# Side-chain edits to a nanobody against a Pseudomonas DUF3077 protein

An aspartate set among nonpolar side chains marks the largely helical site considered here. The target is a DUF3077 domain-containing protein from Pseudomonas, possibly a single domain of it, and the binder is a nanobody. All structures and changes in binding are computed predictions, not measurements.

Target sequence: MNNDSPFIATVALEYPAPPAVQTILDSLGQVERGALAKRLNYLAKGHGDNSADFDWGVCVGYADMLFLTGRIDSYKQEALAKHAKELRSSR

Starting nanobody: QVQLQESGGGLVQAGGSLRLSCAASGRTFGITVMGWFRQAPGKEREFVAAVLWLIGDTYNADSVKGRFTISRDNAKNTVSLQMNSLKPEDTAVYYCAAGTYDSSTGKFKEYWGQGTQVTVSS

Predicted complex (target, then binder):
Amino acid sequence: MNNDSPFIATVALEYPAPPAVQTILDSLGQVERGALAKRLNYLAKGHGDNSADFDWGVCVGYADMLFLTGRIDSYKQEALAKHAKELRSSR
Amino acid sequence: QVQLQESGGGLVQAGGSLRLSCAASGRTFGITVMGWFRQAPGKEREFVAAVLWLIGDTYNADSVKGRFTISRDNAKNTVSLQMNSLKPEDTAVYYCAAGTYDSSTGKFKEYWGQGTQVTVSS
């Protein structure tokens, strides 16, 4: 576990997500779910000095990590990447 | 077009330690994740540890938690796996892997190293 916040497991999405992305989040343990939700929220609303491209790259990295480790299929990997692109574009 | 080169494998006594390294070269700009997998004879390849490239967050398989630590060096495009408290069941070929994403095509690709043998004797 790389998330050191005691409250990461309580973090929820603040912005609407398509069903495929919600399914990904529901498939994760609470700490990983919170970590991914946090990064999607950062991409949607910004965080600190992060560029939009940085926040986007982190979310795409999550999609790739979950696919590579066999946690999601290529359809869900692509759905998460597409959602990240949509969030990036509205910022 | 990412090339991965592993090093650091070998023979070690149970309870000992090894450190694996993996250097990435080529078109490394798109790397999103790097990690380690292993495959013992007669078994399927299994996940060991991964690091998210941009933020450095790490993930470990339950079987190696507390014993193995993955780390990255962004300047050298390398990832390392510190393996402590080794057990005979850790014996496997260890593979470095990298995931990439090309934003211009929307395509994910995976790259694998050739593997390095780790043998833990009892």

Numbering is sequential along each chain, without an antibody scheme. Edited positions always belong to the binder. Each variant is built on and compared with the reference, the best design up to that point.

Initially, the binder's CDR1 and CDR3 loops meet around target Asp64. CDR2 covers the stretch from target Phe54 to Met65, and framework Phe37 and Phe47 rest against target Leu68 and Thr69.

## The helical face around target Val58 and Asp64

The variant combining leucine 54 to isoleucine with phenylalanine 108 to leucine shows reduced predicted binding. In CDR2, Ile54 keeps target Gly57 and Val58 and adds target Phe54. In CDR3, Phe108 lies against target Val60, Asp64, Gln77 and Ala81, whereas leucine reaches only Asp64 and Phe67. Binder Lys107 gains a salt bridge to target Glu78, but binder Thr100 loses its backbone hydrogen bond to Asp64.

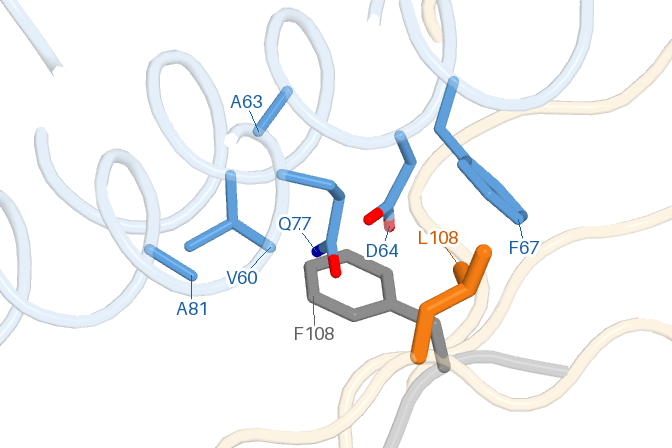
Phenylalanine 108 to leucine near target Val60, Asp64 and Phe67, with the old side chain gray, the new one orange and target residues blue. These views use one predicted model apiece and draw its polar contacts as dashes; the discussion ignores those that don't recur across predictions.

When it comes to leucine 52 to tyrosine with leucine 54 to valine, predicted binding gets far worse, and the variant cannot be placed reliably. In the reference, Leu52 of CDR2 fits against target Gly61, Tyr62 and Met65. A tyrosine may be too large there, though the shortening at position 54 could also be responsible.

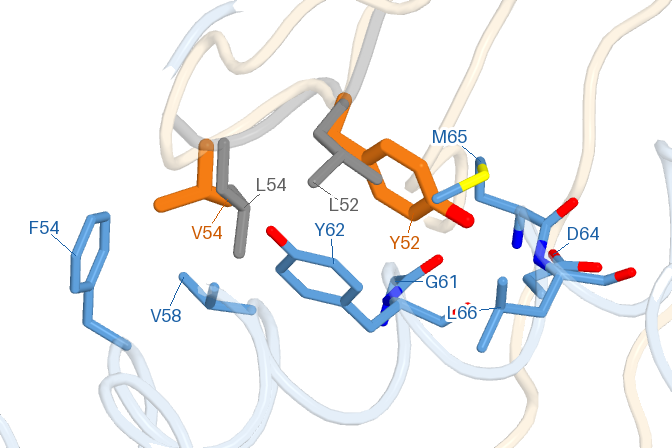
Leucine 52 to tyrosine and leucine 54 to valine, laid onto the reference pose near target Val58, Gly61, Tyr62 and Met65.

Valine 33 to threonine with isoleucine 55 to arginine reads as a large loss in predicted affinity, with no dependable bound arrangement. Val33 of CDR1 normally touches target Asp64 and Met65, and Ile55 of CDR2 touches target Arg39, Phe54 and Val58. Both edits make a nonpolar contact polar, and the arginine might also repel Arg39.

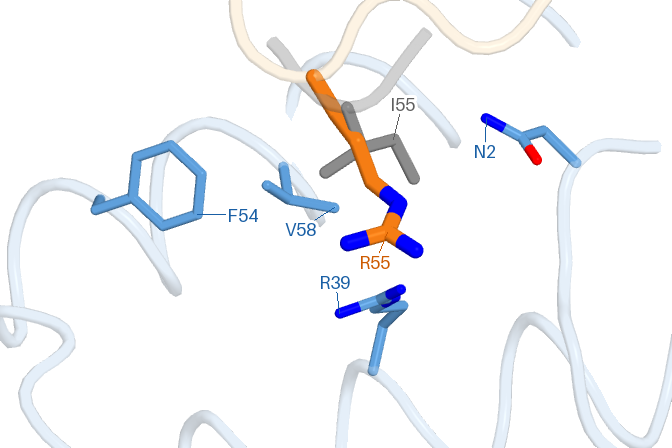
Isoleucine 55 to arginine beside target Arg39, Phe54 and Val58.

The phenylalanine 108 to serine variant shows weaker predicted binding. Serine hydrogen-bonds to target Asp64 but gives up the ring's broad contact, and the binder's Thr100 backbone bond goes too. Binder Ala97 and Trp112 now touch target Leu68, apparently too little to replace the lost packing.

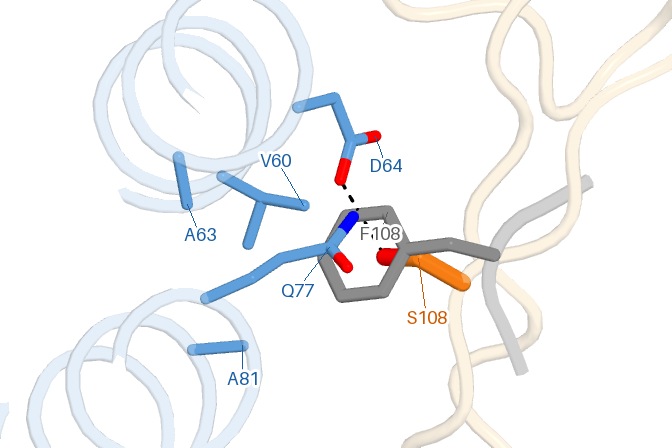
Phenylalanine 108 to serine near target Val60, Asp64, Gln77 and Ala81.

With isoleucine 55 to tryptophan and aspartate 57 to tyrosine, predicted binding gets much worse and the binder's position becomes uncertain. Asp57 of CDR2 originally lies against target Asn2. Two bulky rings may crowd this edge of the site, but neither can be blamed individually.

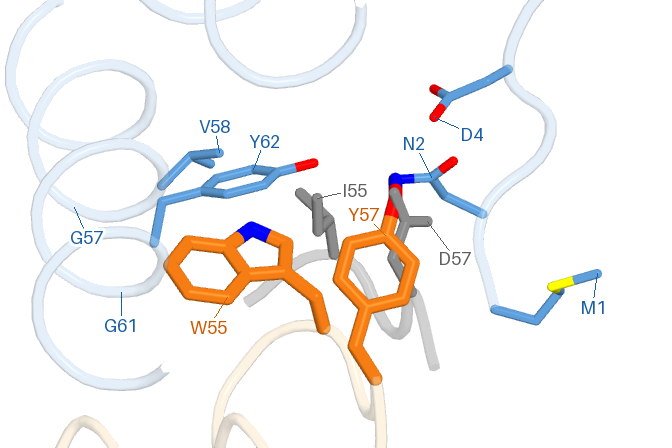
Isoleucine 55 to tryptophan and aspartate 57 to tyrosine near target Asn2, Val58 and Tyr62.

Tyrosine 59 to phenylalanine with phenylalanine 108 to leucine amounts to a loss in predicted affinity. Without its hydroxyl, CDR2 residue 59 keeps target Met65 but loses the contact with Glu32 and the hydrogen bond to Tyr62. Leu108 lies against target Asp64, Phe67 and Leu68, away from the ring's other partners.

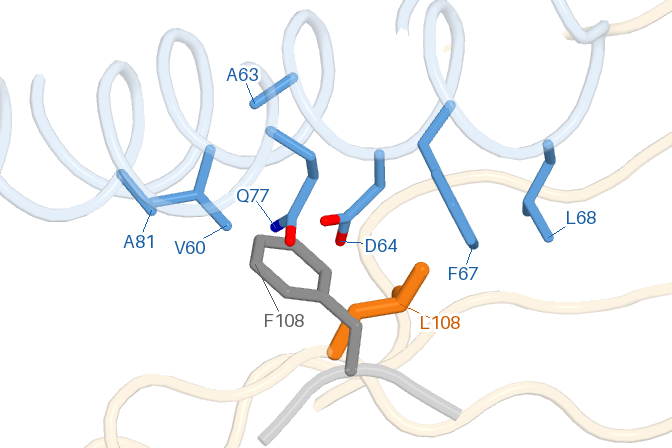
Phenylalanine 108 to leucine among target Val60, Asp64, Phe67 and Leu68.

The variant with leucine 54 to phenylalanine and isoleucine 55 to valine shows sharply reduced predicted binding. The new ring keeps target Gly57 and Val58 and adds target Phe54, while the shorter Val55 no longer reaches target Arg39. These modest shifts do not explain so large a drop.

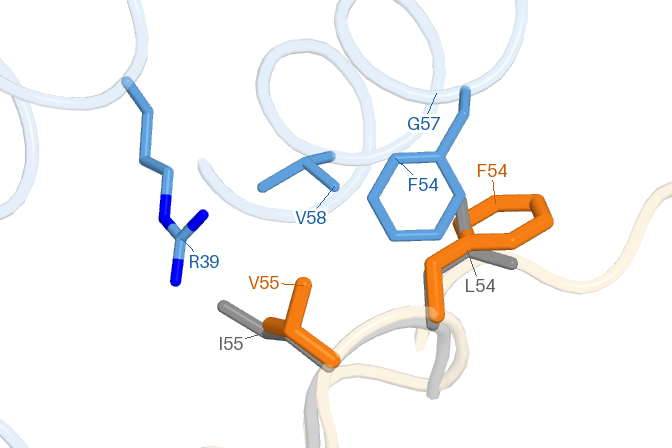
Leucine 54 to phenylalanine and isoleucine 55 to valine against target Arg39, Phe54, Gly57 and Val58.

For phenylalanine 108 to leucine alone, predicted binding gets worse. Leucine again exchanges target Val60, Gln77 and Ala81 for Phe67 and Leu68. Binder Thr32 leaves target Gly61, binder Tyr59 leaves target Glu32, and the Thr100 backbone bond is lost. Leucine seems a poor substitute for the flat ring, which may partly explain the earlier pairs containing it.

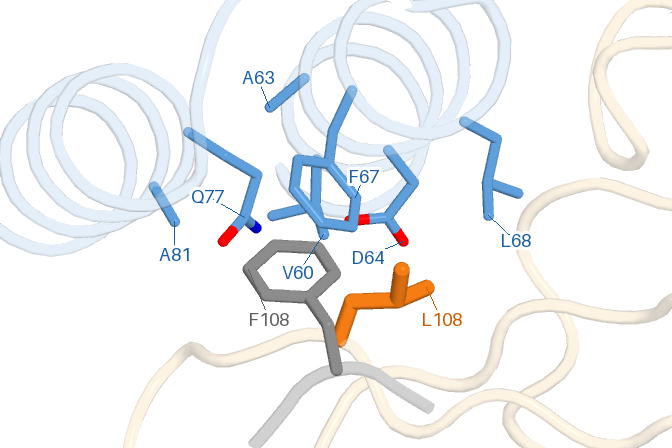
Phenylalanine 108 to leucine near target Asp64, Phe67, Leu68 and Gln77.

## The rim at target Arg39 and Trp56

Aspartate 57 to glutamate probably makes no real difference to predicted affinity. The longer acid keeps target Asn2 and adds a salt bridge to Arg39 and a hydrogen bond to Tyr62. Binder Ile55 loses Arg39, however, and polar bonds must compete with water, which may cancel the benefit. The starting design remains the reference.

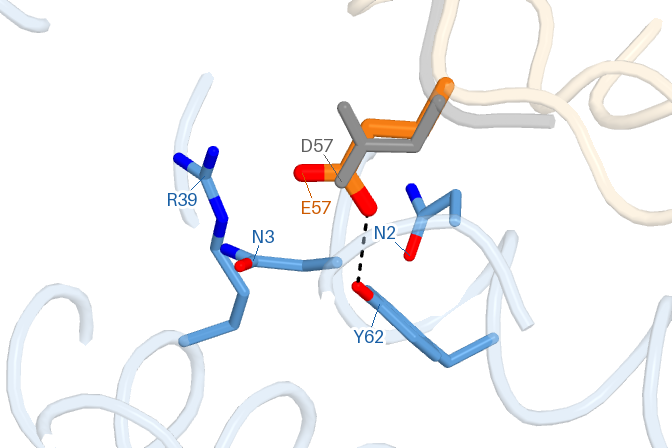
Aspartate 57 to glutamate beside target Asn2, Arg39 and Tyr62.

The tyrosine 101 to phenylalanine variant shows improved predicted binding and becomes the reference. Both rings, in CDR3, lie against target Trp56 and Val60, so the contacts do not explain the gain. Plausibly, this nonpolar patch prefers a ring without a hydroxyl that needs a partner.

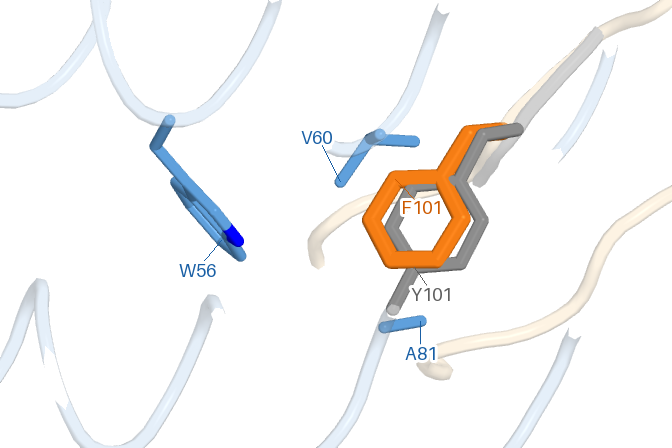
Tyrosine 101 to phenylalanine near target Trp56, Val60 and Ala81.

## The central helix from target Phe54 to Leu68

When it comes to glycine 99 to leucine, predicted binding gets far worse. This CDR3 glycine only grazes target Asp64, while leucine presses against both Asp64 and Leu68. The binder's Thr100 backbone bond disappears and its Glu110 leaves Leu68. One possibility is that the added bulk crowds Phe108, which also lies against Asp64.

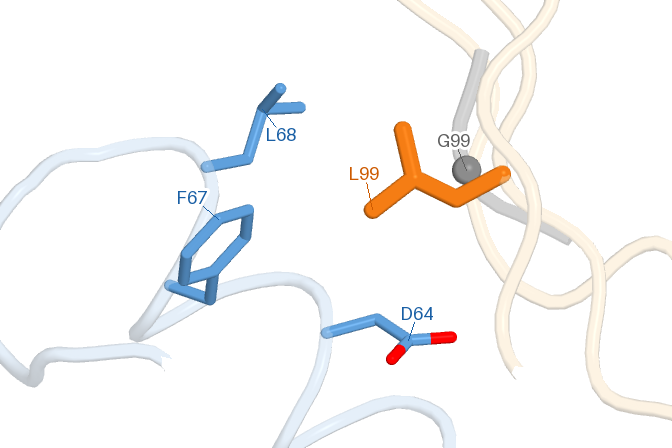
Glycine 99 to leucine beside target Asp64, Phe67 and Leu68.

Leucine 54 to phenylalanine with phenylalanine 101 to leucine reads as a large loss in predicted affinity, and no trustworthy complex emerges. The pair removes the ring lying against target Trp56 and adds one near target Gly57. Both variants with phenylalanine at binder position 54 fare badly, though each carries another edit.

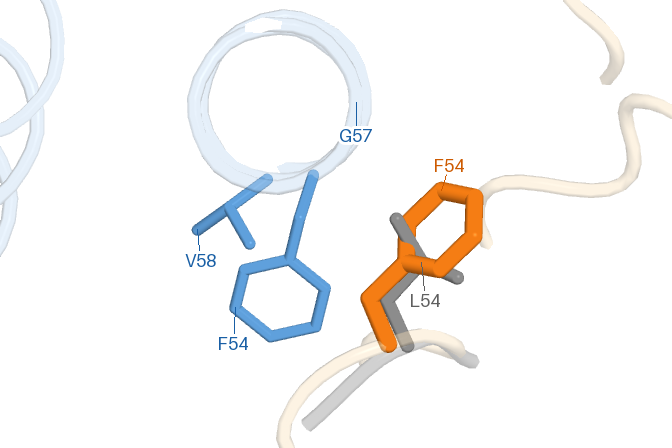
Leucine 54 to phenylalanine near target Phe54, Gly57 and Val58.

The variant with threonine 32 to isoleucine and leucine 52 to tyrosine shows greatly reduced predicted binding, again without a settled placement. Thr32 of CDR1 touches target Gly61 and hydrogen-bonds to Asp64, a bond that an isoleucine side chain cannot make. Tyr52 may also be too large, but it is never tested alone.

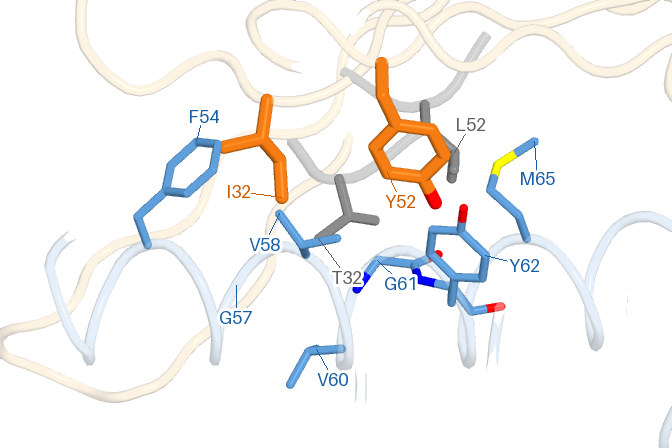
Threonine 32 to isoleucine and leucine 52 to tyrosine near target Gly57, Gly61, Tyr62 and Met65.

With isoleucine 55 to leucine and tyrosine 59 to phenylalanine, predicted binding gets worse. Leu55 retains target Arg39, Phe54 and Val58. Phe59 retains target Met1 and Met65 but cannot hydrogen-bond to Tyr62. Position 59 may benefit from a polar tip, although the altered branching at 55 could matter as well.

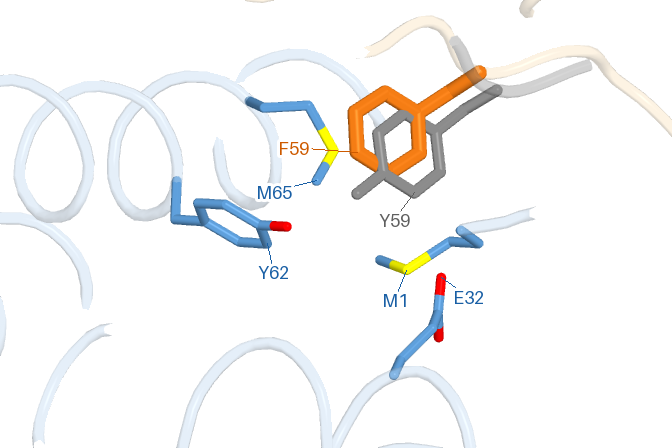
Tyrosine 59 to phenylalanine among target Met1, Glu32, Tyr62 and Met65.

Glycine 56 to serine with phenylalanine 108 to tyrosine amounts to a steep fall in predicted affinity. Tyr108 keeps the ring's contacts and adds a hydrogen bond to the backbone of target Val60. CDR2 residue 56, which brushed target Asn2, now has no consistent partner. The contacts leave the fall unexplained, but the loop may need glycine's flexibility, or the hydroxyl at 108 may be costly to bury.

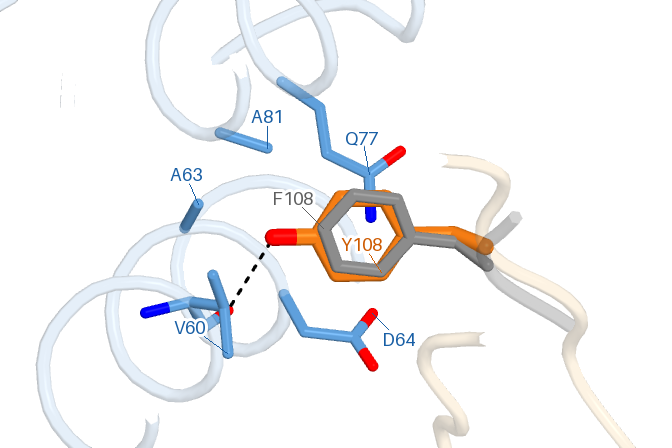
Phenylalanine 108 to tyrosine near target Val60, Asp64, Gln77 and Ala81.

The leucine 54 to histidine variant shows reduced predicted binding. Histidine keeps target Gly57 and Val58 and adds target Phe54, while binder Phe101 picks up target Ala81. A flat, polar ring presumably matches this nonpolar surface less well than leucine does.

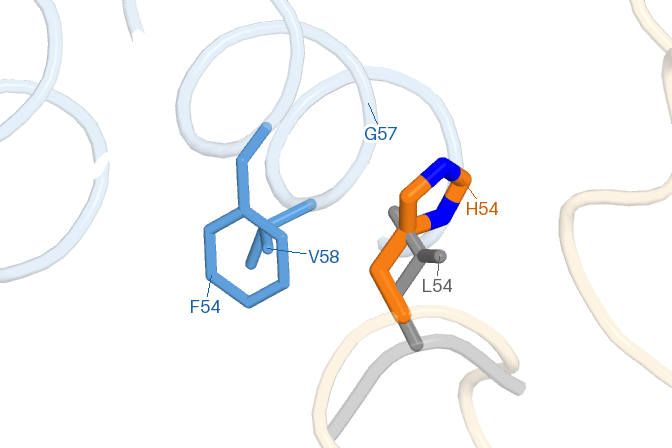
Leucine 54 to histidine against target Phe54, Gly57 and Val58.

For leucine 54 to isoleucine alone, predicted binding gets worse. Isoleucine touches the same target residues as histidine and is about as hydrophobic as leucine. The position therefore appears sensitive to shape, with branching next to the backbone fitting less well.

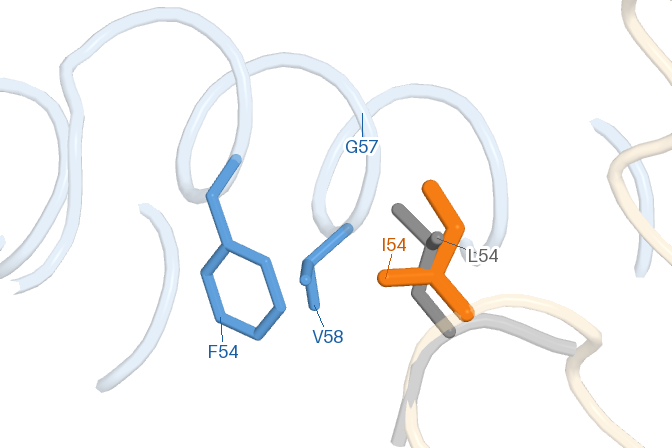
Leucine 54 to isoleucine against target Phe54, Gly57 and Val58.

Glycine 99 to leucine with phenylalanine 108 to serine reads as a gain in predicted affinity, and both edits enter the reference. Leu99 lies against target Asp64 and Leu68, Ser108 hydrogen-bonds to Asp64, and binder Lys107 forms a salt bridge with target Glu78. The binder's Thr100 backbone bond is lost, so it appears dispensable.

Each edit alone is unfavorable, although serine was tested before Phe101 was adopted. The likely reading is that removing the ring makes room for leucine, which in turn supplies the packing that serine lacks.

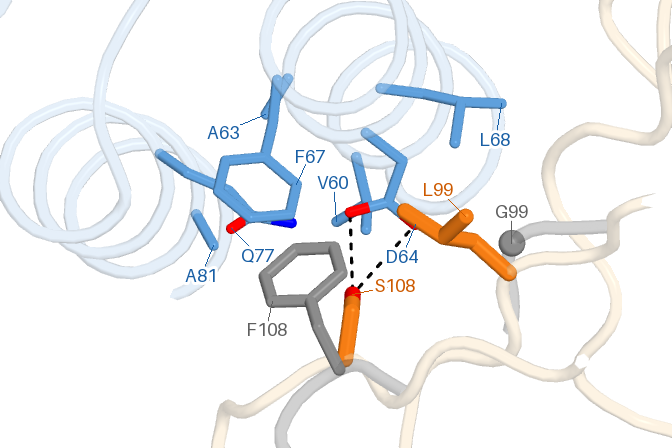
Glycine 99 to leucine and phenylalanine 108 to serine around target Val60, Asp64, Phe67 and Leu68.

## The flanks at target Glu32 and Trp56

The variant with tyrosine 59 to glutamine and serine 103 to tyrosine shows improved predicted binding and becomes the reference. Gln59 trades contact with target Met1 and Met65 for a hydrogen bond to Glu32, while binder Ala50 now touches Met65. In CDR3, Tyr103 keeps target Trp56 and extends to Gly57, where the absent side chain may leave room for a ring. Some contacts lapse, including binder Ile55 with target Phe54. The gain cannot be assigned to either edit separately.

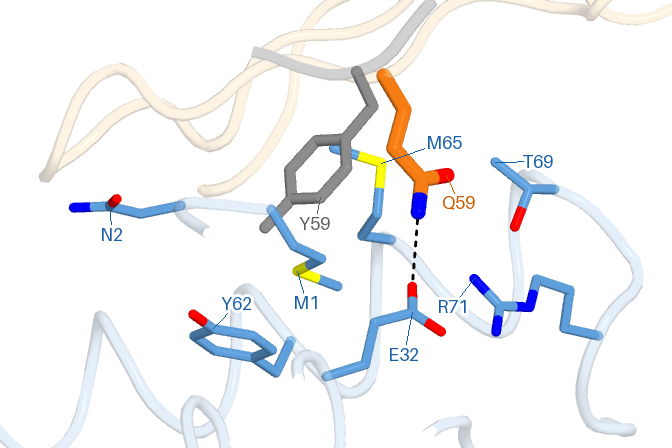
Tyrosine 59 to glutamine near target Met1, Glu32, Tyr62 and Met65.

## The assembled interface

The best design overall carries Gln59, Leu99, Phe101, Tyr103 and Ser108. Its predicted binding is far better than that of the starting nanobody, and its interface is modelled with confidence.

Final nanobody: QVQLQESGGGLVQAGGSLRLSCAASGRTFGITVMGWFRQAPGKEREFVAAVLWLIGDTQNADSVKGRFTISRDNAKNTVSLQMNSLKPEDTAVYYCAALTFDYSTGKSKEYWGQGTQVTVSS

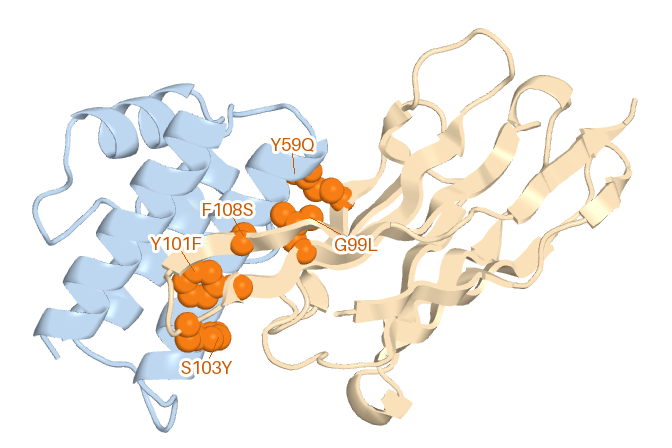
The final complex, with the target pale blue, the binder pale orange and side chains that differ from the start as orange spheres.

The predictions favor close nonpolar coverage of the target helix. Binder Val33, Leu52, Leu54 and Ile55 cover target Gly57, Val58, Gly61 and Met65, while framework Phe37 and Phe47 cover target Leu68 and Thr69. Leucine is preferred at 54 over both isoleucine and histidine. Every variant placing an aromatic ring at 52, 54 or 55 fares worse, although most include a second edit.

Around target Trp56, the predictions favor phenylalanine over tyrosine at binder position 101 and accommodate tyrosine at 103. Target Asp64 is best served by small hydroxyl side chains, binder Thr32 and Ser108, with Leu99 alongside. Positions 99 and 108 are best chosen together, avoiding both leucine beside phenylalanine and glycine beside serine.

At the edges, the favored design pairs binder Gln59 with target Glu32 and binder Lys107 with target Glu78. An added salt bridge or a longer list of neighbors does not by itself improve predicted binding, which appears to depend more on how well the side chains fit together.